Biochemist: The target is secreted effector protein pipB2, with this sequence: MTDKKPSPPGQRVDWRGADLRGVSLAGVSLENADLRAADLSNANLSSINLRYADLRGATLNGANLQNANLYGAKMQGVEAFQADLRGANLQMANLGGAYLEGAMMPAPAAKLGLKSPDPLETAQRKAKEALAEKGKPKGLEFGG

The starting minibinder is: DDIEITDELIEFVKEFAEKSGDKALQRVAKRLAAKQEAGELDSEEAQQLLYQFIYKMISFIQEVLN

Structural biologist: All structures and outcomes here are computed predictions, untested by experiment.

Biochemist: How does predicted affinity change in the first trial, with binder swaps p.Leu9Asp, p.Lys56Leu and p.Phe60Tyr?

Structural biologist: It rises, making this the running best. In helix 3, Lys56 loses its salt bridge to target Glu101, and the leucine settles against target Leu95 and Leu100. That hydrophobic contact may outweigh the thinner packing at binder positions 9 and 60, but the binder also shifts, so no swap can claim the gain.

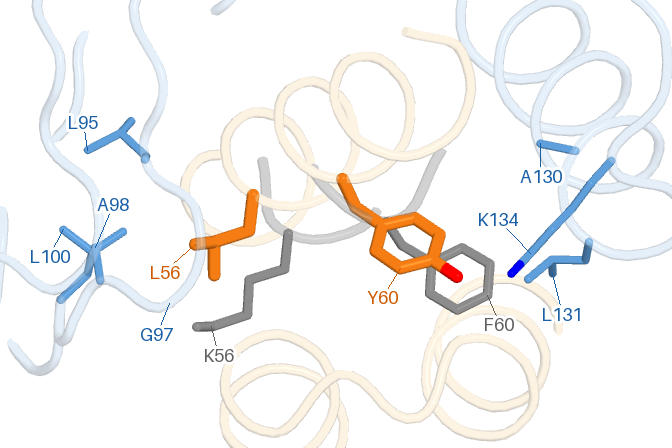
Binder p.Lys56Leu and p.Phe60Tyr, old side chains gray and new ones orange, with target residues including Leu95, Leu100 and Leu131 in blue. Dashes in these pictures mark polar contacts in a single prediction; the text follows the consensus of the predictions, so the two can differ.

Biochemist: If we introduce p.Phe16Leu, p.Lys19Met, p.Arg27Lys and p.Ile54Trp, should we expect improvement?

Structural biologist: No, expect a steep decline, with no reliable placement of the binder. In the running best, binder Phe16 meets target Ala127, Arg27 hydrogen-bonds to the backbone of target Ala98, and Ile54 rests on target Pro108. Tryptophan may be too bulky there, though any of the swaps could contribute.

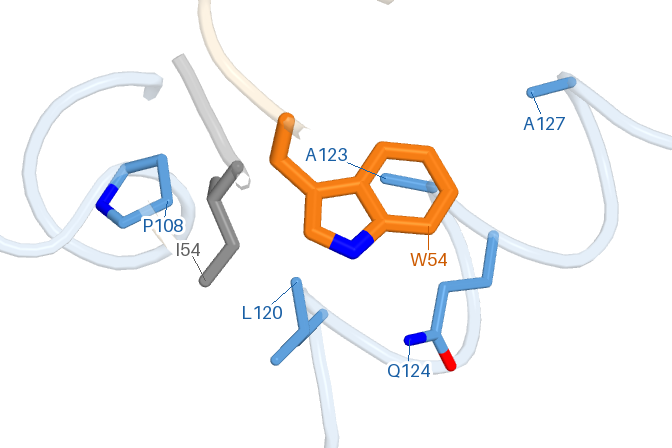
Binder p.Ile54Trp with target Pro108, Leu120 and Ala123.

Biochemist: Tell me whether p.Asp9Leu, p.Lys19Glu, p.Tyr51Trp and p.Gln62His together gain or lose affinity.

Structural biologist: They gain predicted affinity and are carried forward. In helix 1, Leu9 regains its packing against target Leu120, and Glu19 engages target Leu131 more fully. In helix 3, Trp51 covers target Met105 through Pro108 as tyrosine did, perhaps better with its larger ring. Binder His62 makes no lasting contact.

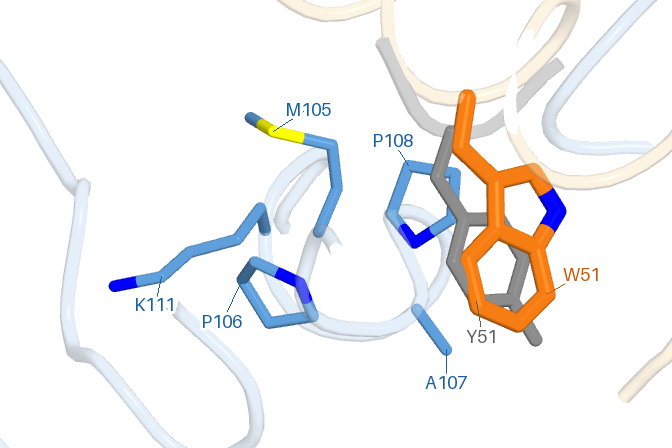
Binder p.Tyr51Trp with target Met105 through Pro108.

Biochemist: Does the variant with p.Ile3Val, p.Phe12Val, p.Glu19Ala and p.Gln48Leu outperform the running best?

Structural biologist: No, it is predicted to underperform badly, and its position is uncertain. Binder Phe12, in helix 1, normally lies against target Gln124 and Lys128, while Gln48 hydrogen-bonds to the backbone of target Met105. Shrinking three side chains and removing that amide plausibly costs both packing and polar anchoring.

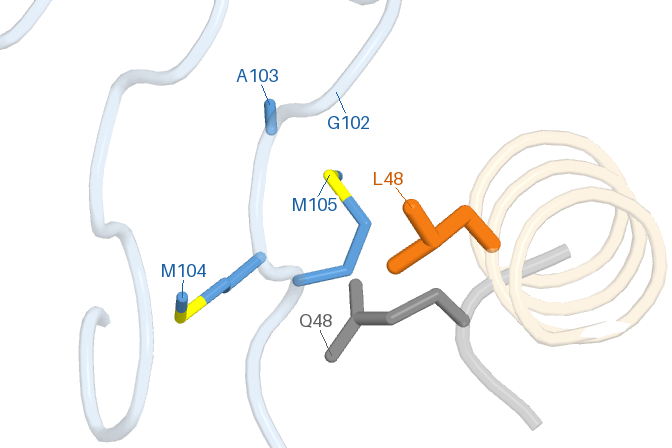
Binder p.Gln48Leu with target Met104 and Met105.

Biochemist: Describe the effect of p.Phe12Gln, p.Gly21Trp, p.Gln48Thr and p.Ile54Leu.

Structural biologist: Predicted affinity falls sharply. No dependable complex emerges, so the cause is unclear. The binder again gives up Phe12 and Gln48, and its loop residue Gly21, which only grazes target Lys134, acquires a large ring that the turn may not accommodate.

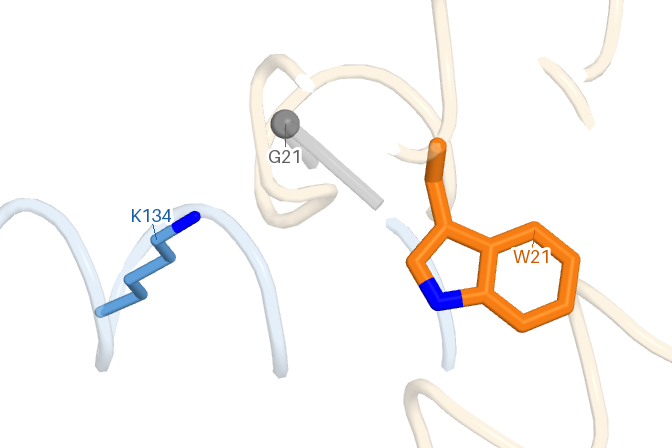
Binder p.Gly21Trp, laid onto the earlier design's pose, with target Lys134.

Biochemist: Should we expect improvement from p.Phe12Gln, p.Ala24Gln, p.Tyr55Asn and p.Tyr60Glu?

Structural biologist: No, expect a large decline, again without a trustworthy arrangement. Binder Tyr55, in helix 3, normally nestles among target residues including Leu90, Leu95 and Met105, and hydrogen-bonds to the backbone of target Pro106 and Ala107. Asparagine is probably too short and polar for that pocket, although this trial doesn't isolate it.

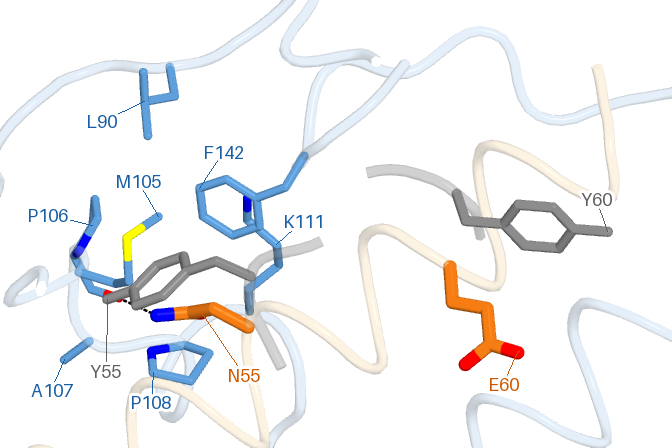
Binder p.Tyr55Asn and p.Tyr60Glu with target Leu90, Met105, Pro106 and Phe142.

Biochemist: Is affinity gained or lost with p.Asp22Phe, p.Ile58Gln and p.Tyr60Lys?

Structural biologist: Much predicted affinity is lost. Binder Ile58 packs against target Leu112, and Tyr60 against target Ala130 and Leu131, but neither replacement keeps a stable contact. Those nonpolar surfaces seem poorly suited to an amide or a charge. The new loop Phe22 merely brushes target Gly97.

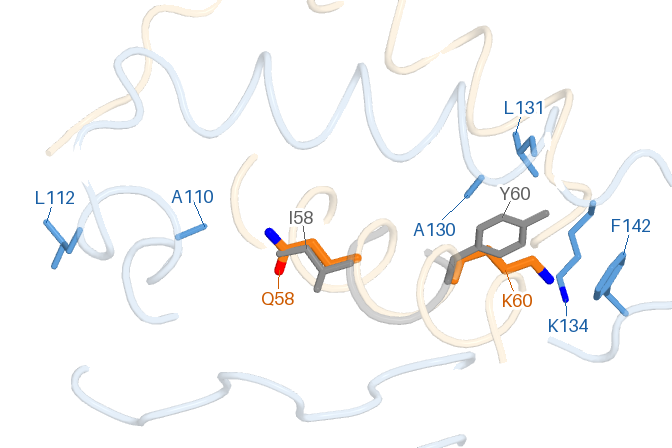
Binder p.Tyr60Lys and p.Ile58Gln with target Leu112, Ala130 and Leu131.

Biochemist: Does p.Tyr55Phe with p.Val64Asn outperform the running best?

Structural biologist: No, it underperforms in the prediction. Binder Phe55 keeps most of the pocket contacts but, lacking the hydroxyl, loses the hydrogen bonds to the target backbone. Near the end of helix 3, Asn64 retains target Ala130 but lets go of target Lys134. Either loss could matter.

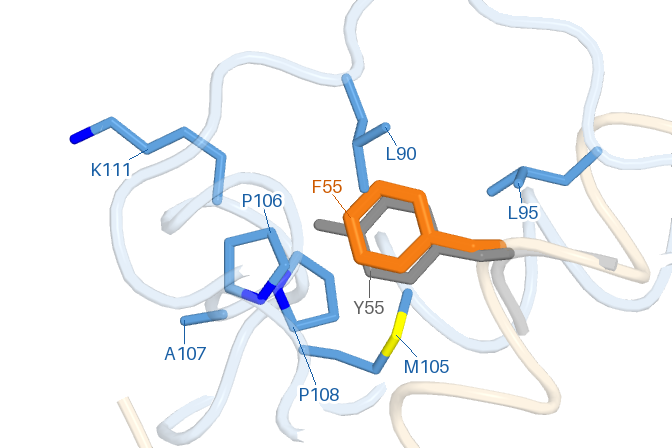
Binder p.Tyr55Phe with target Leu90, Leu95, Pro106 and Ala107.

Biochemist: What happens to affinity with p.Asp22Glu, p.Ala24Ser, p.Arg31Lys and p.Gln48Leu?

Structural biologist: It is predicted to fall a long way. Binder Glu22 stays off the target, and in helix 2, Ser24 still meets target Gly97 while Lys31 preserves the salt bridge to target Glu101. Binder Leu48 still touches target Met104 but loses the hydrogen bond to target Met105, which makes it the likeliest cause.

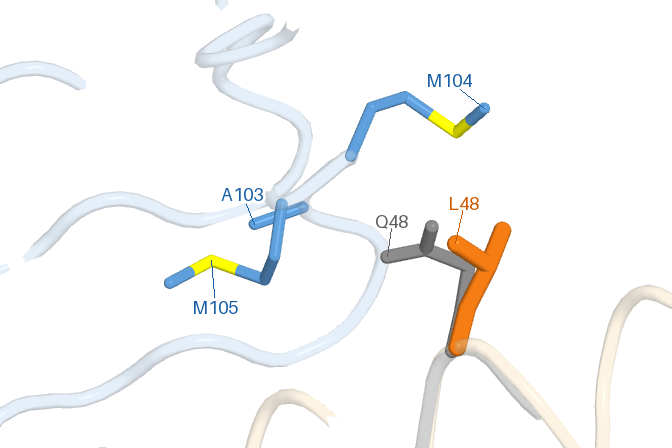
Binder p.Gln48Leu with target Ala103, Met104 and Met105.

Biochemist: If we introduce p.Trp51Tyr and p.Tyr55Ile, should the binder improve?

Structural biologist: No, expect a major decline. Binder Tyr51 loses contact with target Pro106 and Pro108. Binder Ile55 still reaches the pocket's leucines and methionine, but loses those prolines and the backbone hydrogen bonds. Hydrophobicity alone appears insufficient here.

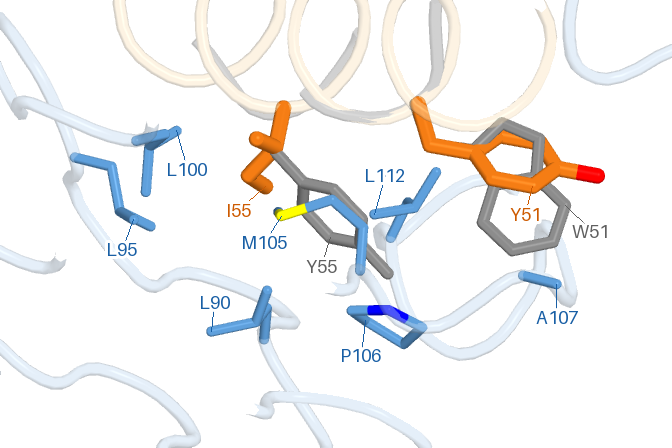
Binder p.Tyr55Ile and p.Trp51Tyr with target Leu90, Leu95, Met105 and Pro106.

Biochemist: Tell me whether p.Ile3Val, p.Ala24Gln, p.Lys35Tyr and p.Trp51Tyr gain or lose affinity.

Structural biologist: They lose predicted affinity. Binder Gln24 spreads across target Gly97 to Tyr99, while Arg27 loses target Tyr99 and Leu56 loses target Leu95. Binder Val3 and Tyr35 make no persistent contact. Binder Tyr51 touches the same residues as tryptophan, so either its smaller ring or the rearrangement around helix 2 might be responsible.

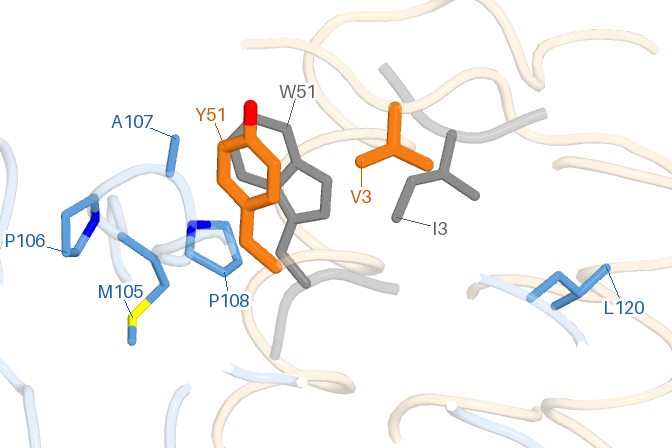
Binder p.Trp51Tyr and p.Ile3Val with target Met105 through Pro108 and Leu120.

Biochemist: Do p.Phe12Tyr, p.Arg27Gln, p.Leu56Ile and p.Ile61Ala beat the running best?

Structural biologist: No, modelled binding is far weaker. Binder Gln27 and Ile56 keep the same partners, but Tyr12 loses target Lys128, and Ala61 cannot reach target Ala127 and Ala130 as isoleucine does. Sparser packing along that target helix probably outweighs the contacts gained elsewhere.

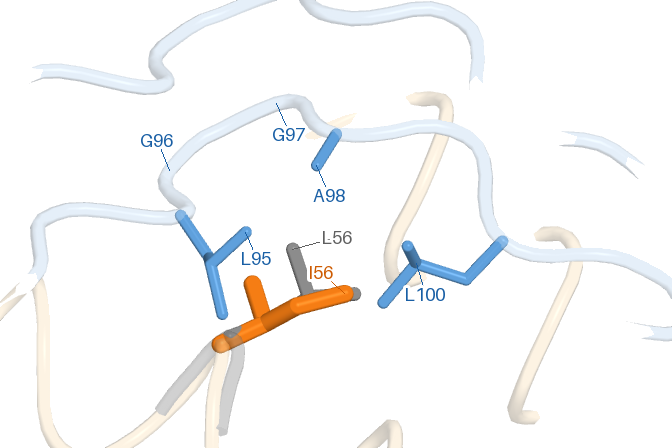
Binder p.Leu56Ile with target Leu95 and Leu100.

Biochemist: Describe the change from p.Phe12Leu, p.Leu56His and p.Leu65Val.

Structural biologist: Predicted affinity drops steeply. Binder His56 hydrogen-bonds to the backbone of target Leu95, but replaces leucine's packing there with a more polar ring. Binder Leu12 trades aromatic packing for a backbone hydrogen bond with target Gln124, and Val65 loses target Glu129, Ala130 and Glu133. Again, the hold on the target helix seems to loosen.

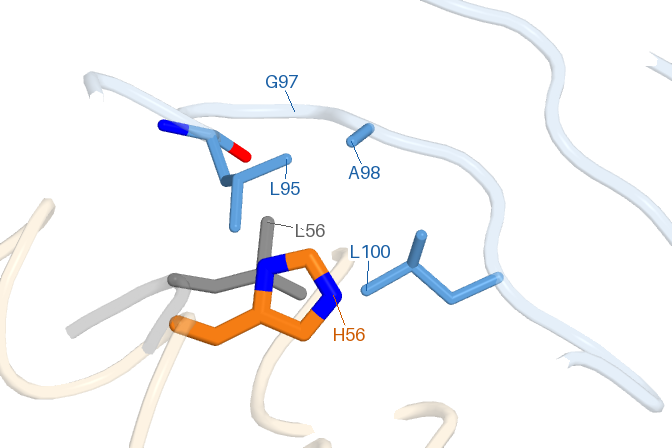
Binder p.Leu56His with target Leu95, Ala98 and Leu100.

Biochemist: Should p.Phe16Leu and p.Gln52Ile improve the binder?

Structural biologist: No, expect a severe decline, with no convincing bound structure. Binder Phe16 ordinarily covers target Ala127 and Leu131, while Gln52, in helix 3, hydrogen-bonds to the backbone of target Leu100 and Ala103. An isoleucine side chain cannot make those bonds, and leucine offers less surface than phenylalanine, so both swaps may hurt.

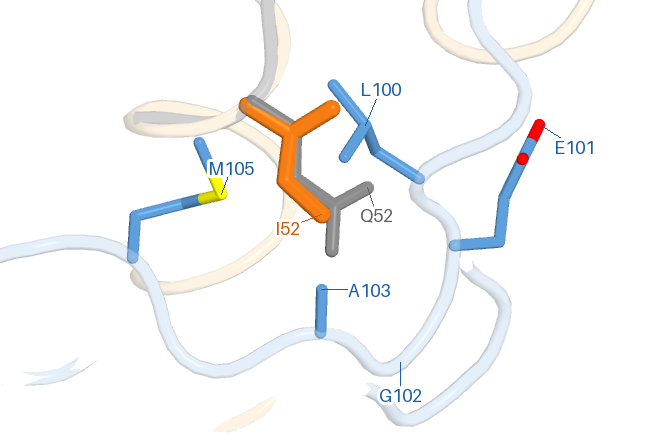
Binder p.Gln52Ile with target Leu100, Ala103 and Met105.

Biochemist: Does the p.Leu49Ile and p.Tyr60Phe variant gain or lose affinity?

Structural biologist: It gains predicted affinity and becomes the running best. Binder position 49 has no regular target partner before or after. Binder Phe60 keeps target Ala130 and Leu131 and adds target Lys134, suggesting that a ring without a hydroxyl fits better, though Ile49 could help indirectly. The gain comes despite binder Arg31 losing its salt bridge to target Glu101.

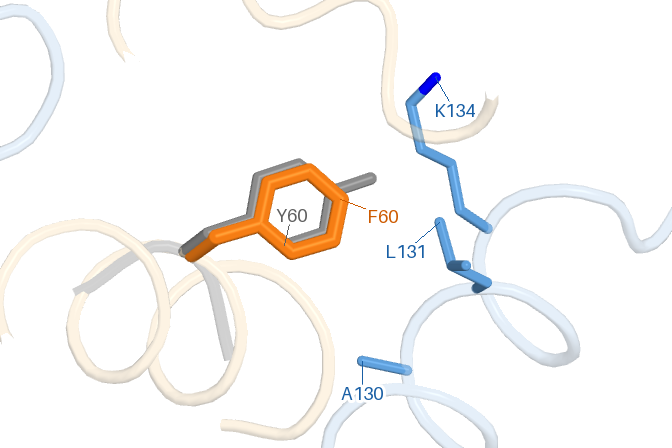
Binder p.Tyr60Phe with target Ala130, Leu131 and Lys134.

Biochemist: Does p.Ile49Leu with p.Trp51Glu outperform that design?

Structural biologist: No, it is predicted to do far worse. Binder Leu49 remains off the interface, while Glu51 loses target Pro106 and Ala107, and Ile54 loses target Pro108. A carboxylate probably makes a poor cover for this nonpolar loop, and the return of the Arg31 salt bridge doesn't compensate.

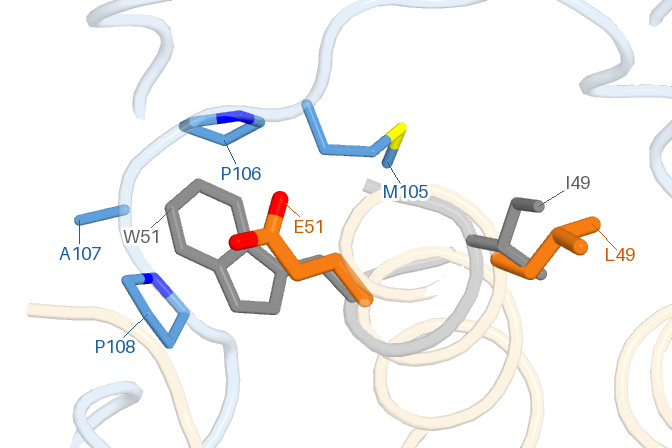
Binder p.Trp51Glu and p.Ile49Leu with target Met105 through Pro108.

Biochemist: How does affinity change with p.Phe12Tyr, p.Tyr55Phe and p.Leu65Phe?

Structural biologist: Predicted affinity falls greatly. Binder Phe55 again lacks the backbone hydrogen bonds, Tyr12 exchanges target Lys128 for Leu120, and Phe65 keeps only target Ala130. The binder shifts, with Phe16 and Glu19 leaving target Leu131, so the damage is probably shared across the interface.

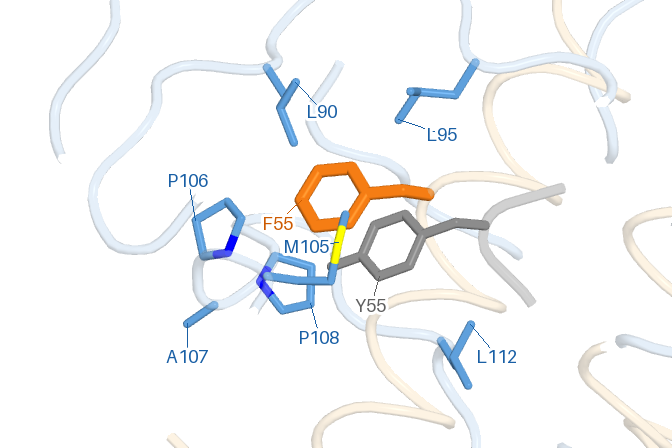
Binder p.Tyr55Phe with target Leu95, Pro106, Ala107 and Leu112.

Biochemist: Which design is best overall?

Structural biologist: The one carrying p.Lys19Glu, p.Leu49Ile, p.Tyr51Trp, p.Lys56Leu and p.Gln62His, which is predicted to bind far better than the start, with a confidently modelled interface: DDIEITDELIEFVKEFAEESGDKALQRVAKRLAAKQEAGELDSEEAQQILWQFIYLMISFIHEVLN

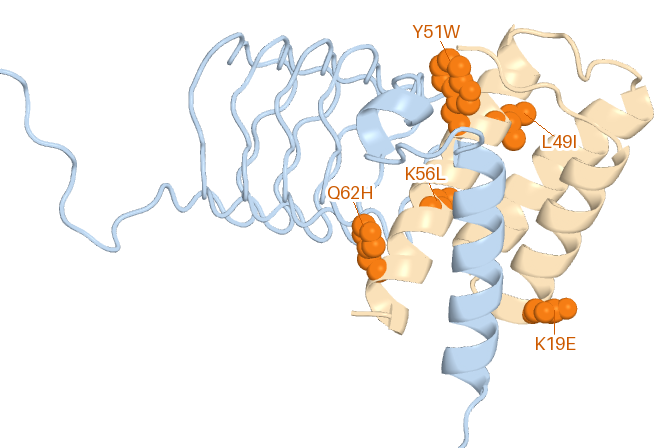
The final complex, target pale blue and binder pale orange, with side chains that differ from the start as orange spheres.

Biochemist: What does this target want from a binder?

Structural biologist: Because swaps come in groups, each preference is an inference. The predictions favor a helix 3 that both covers the target's nonpolar loop and hydrogen-bonds to its backbone. On the binder, that means a broad aromatic at 51, tyrosine with its hydroxyl at 55, aliphatic side chains at 54 and 56, and glutamines at 48 and 52.

Against the target helix, they favor binder phenylalanines at 12, 16 and 60, supported by Leu9, Ile61, Val64 and Leu65. Salt bridges to target Glu101 appear dispensable. The predictions disfavor charges at binder positions 51 and 60, polar replacements at 55 and 58, extra bulk at 54, trimming the hydrophobic contacts, and giving up the side chains that hydrogen-bond to the target backbone.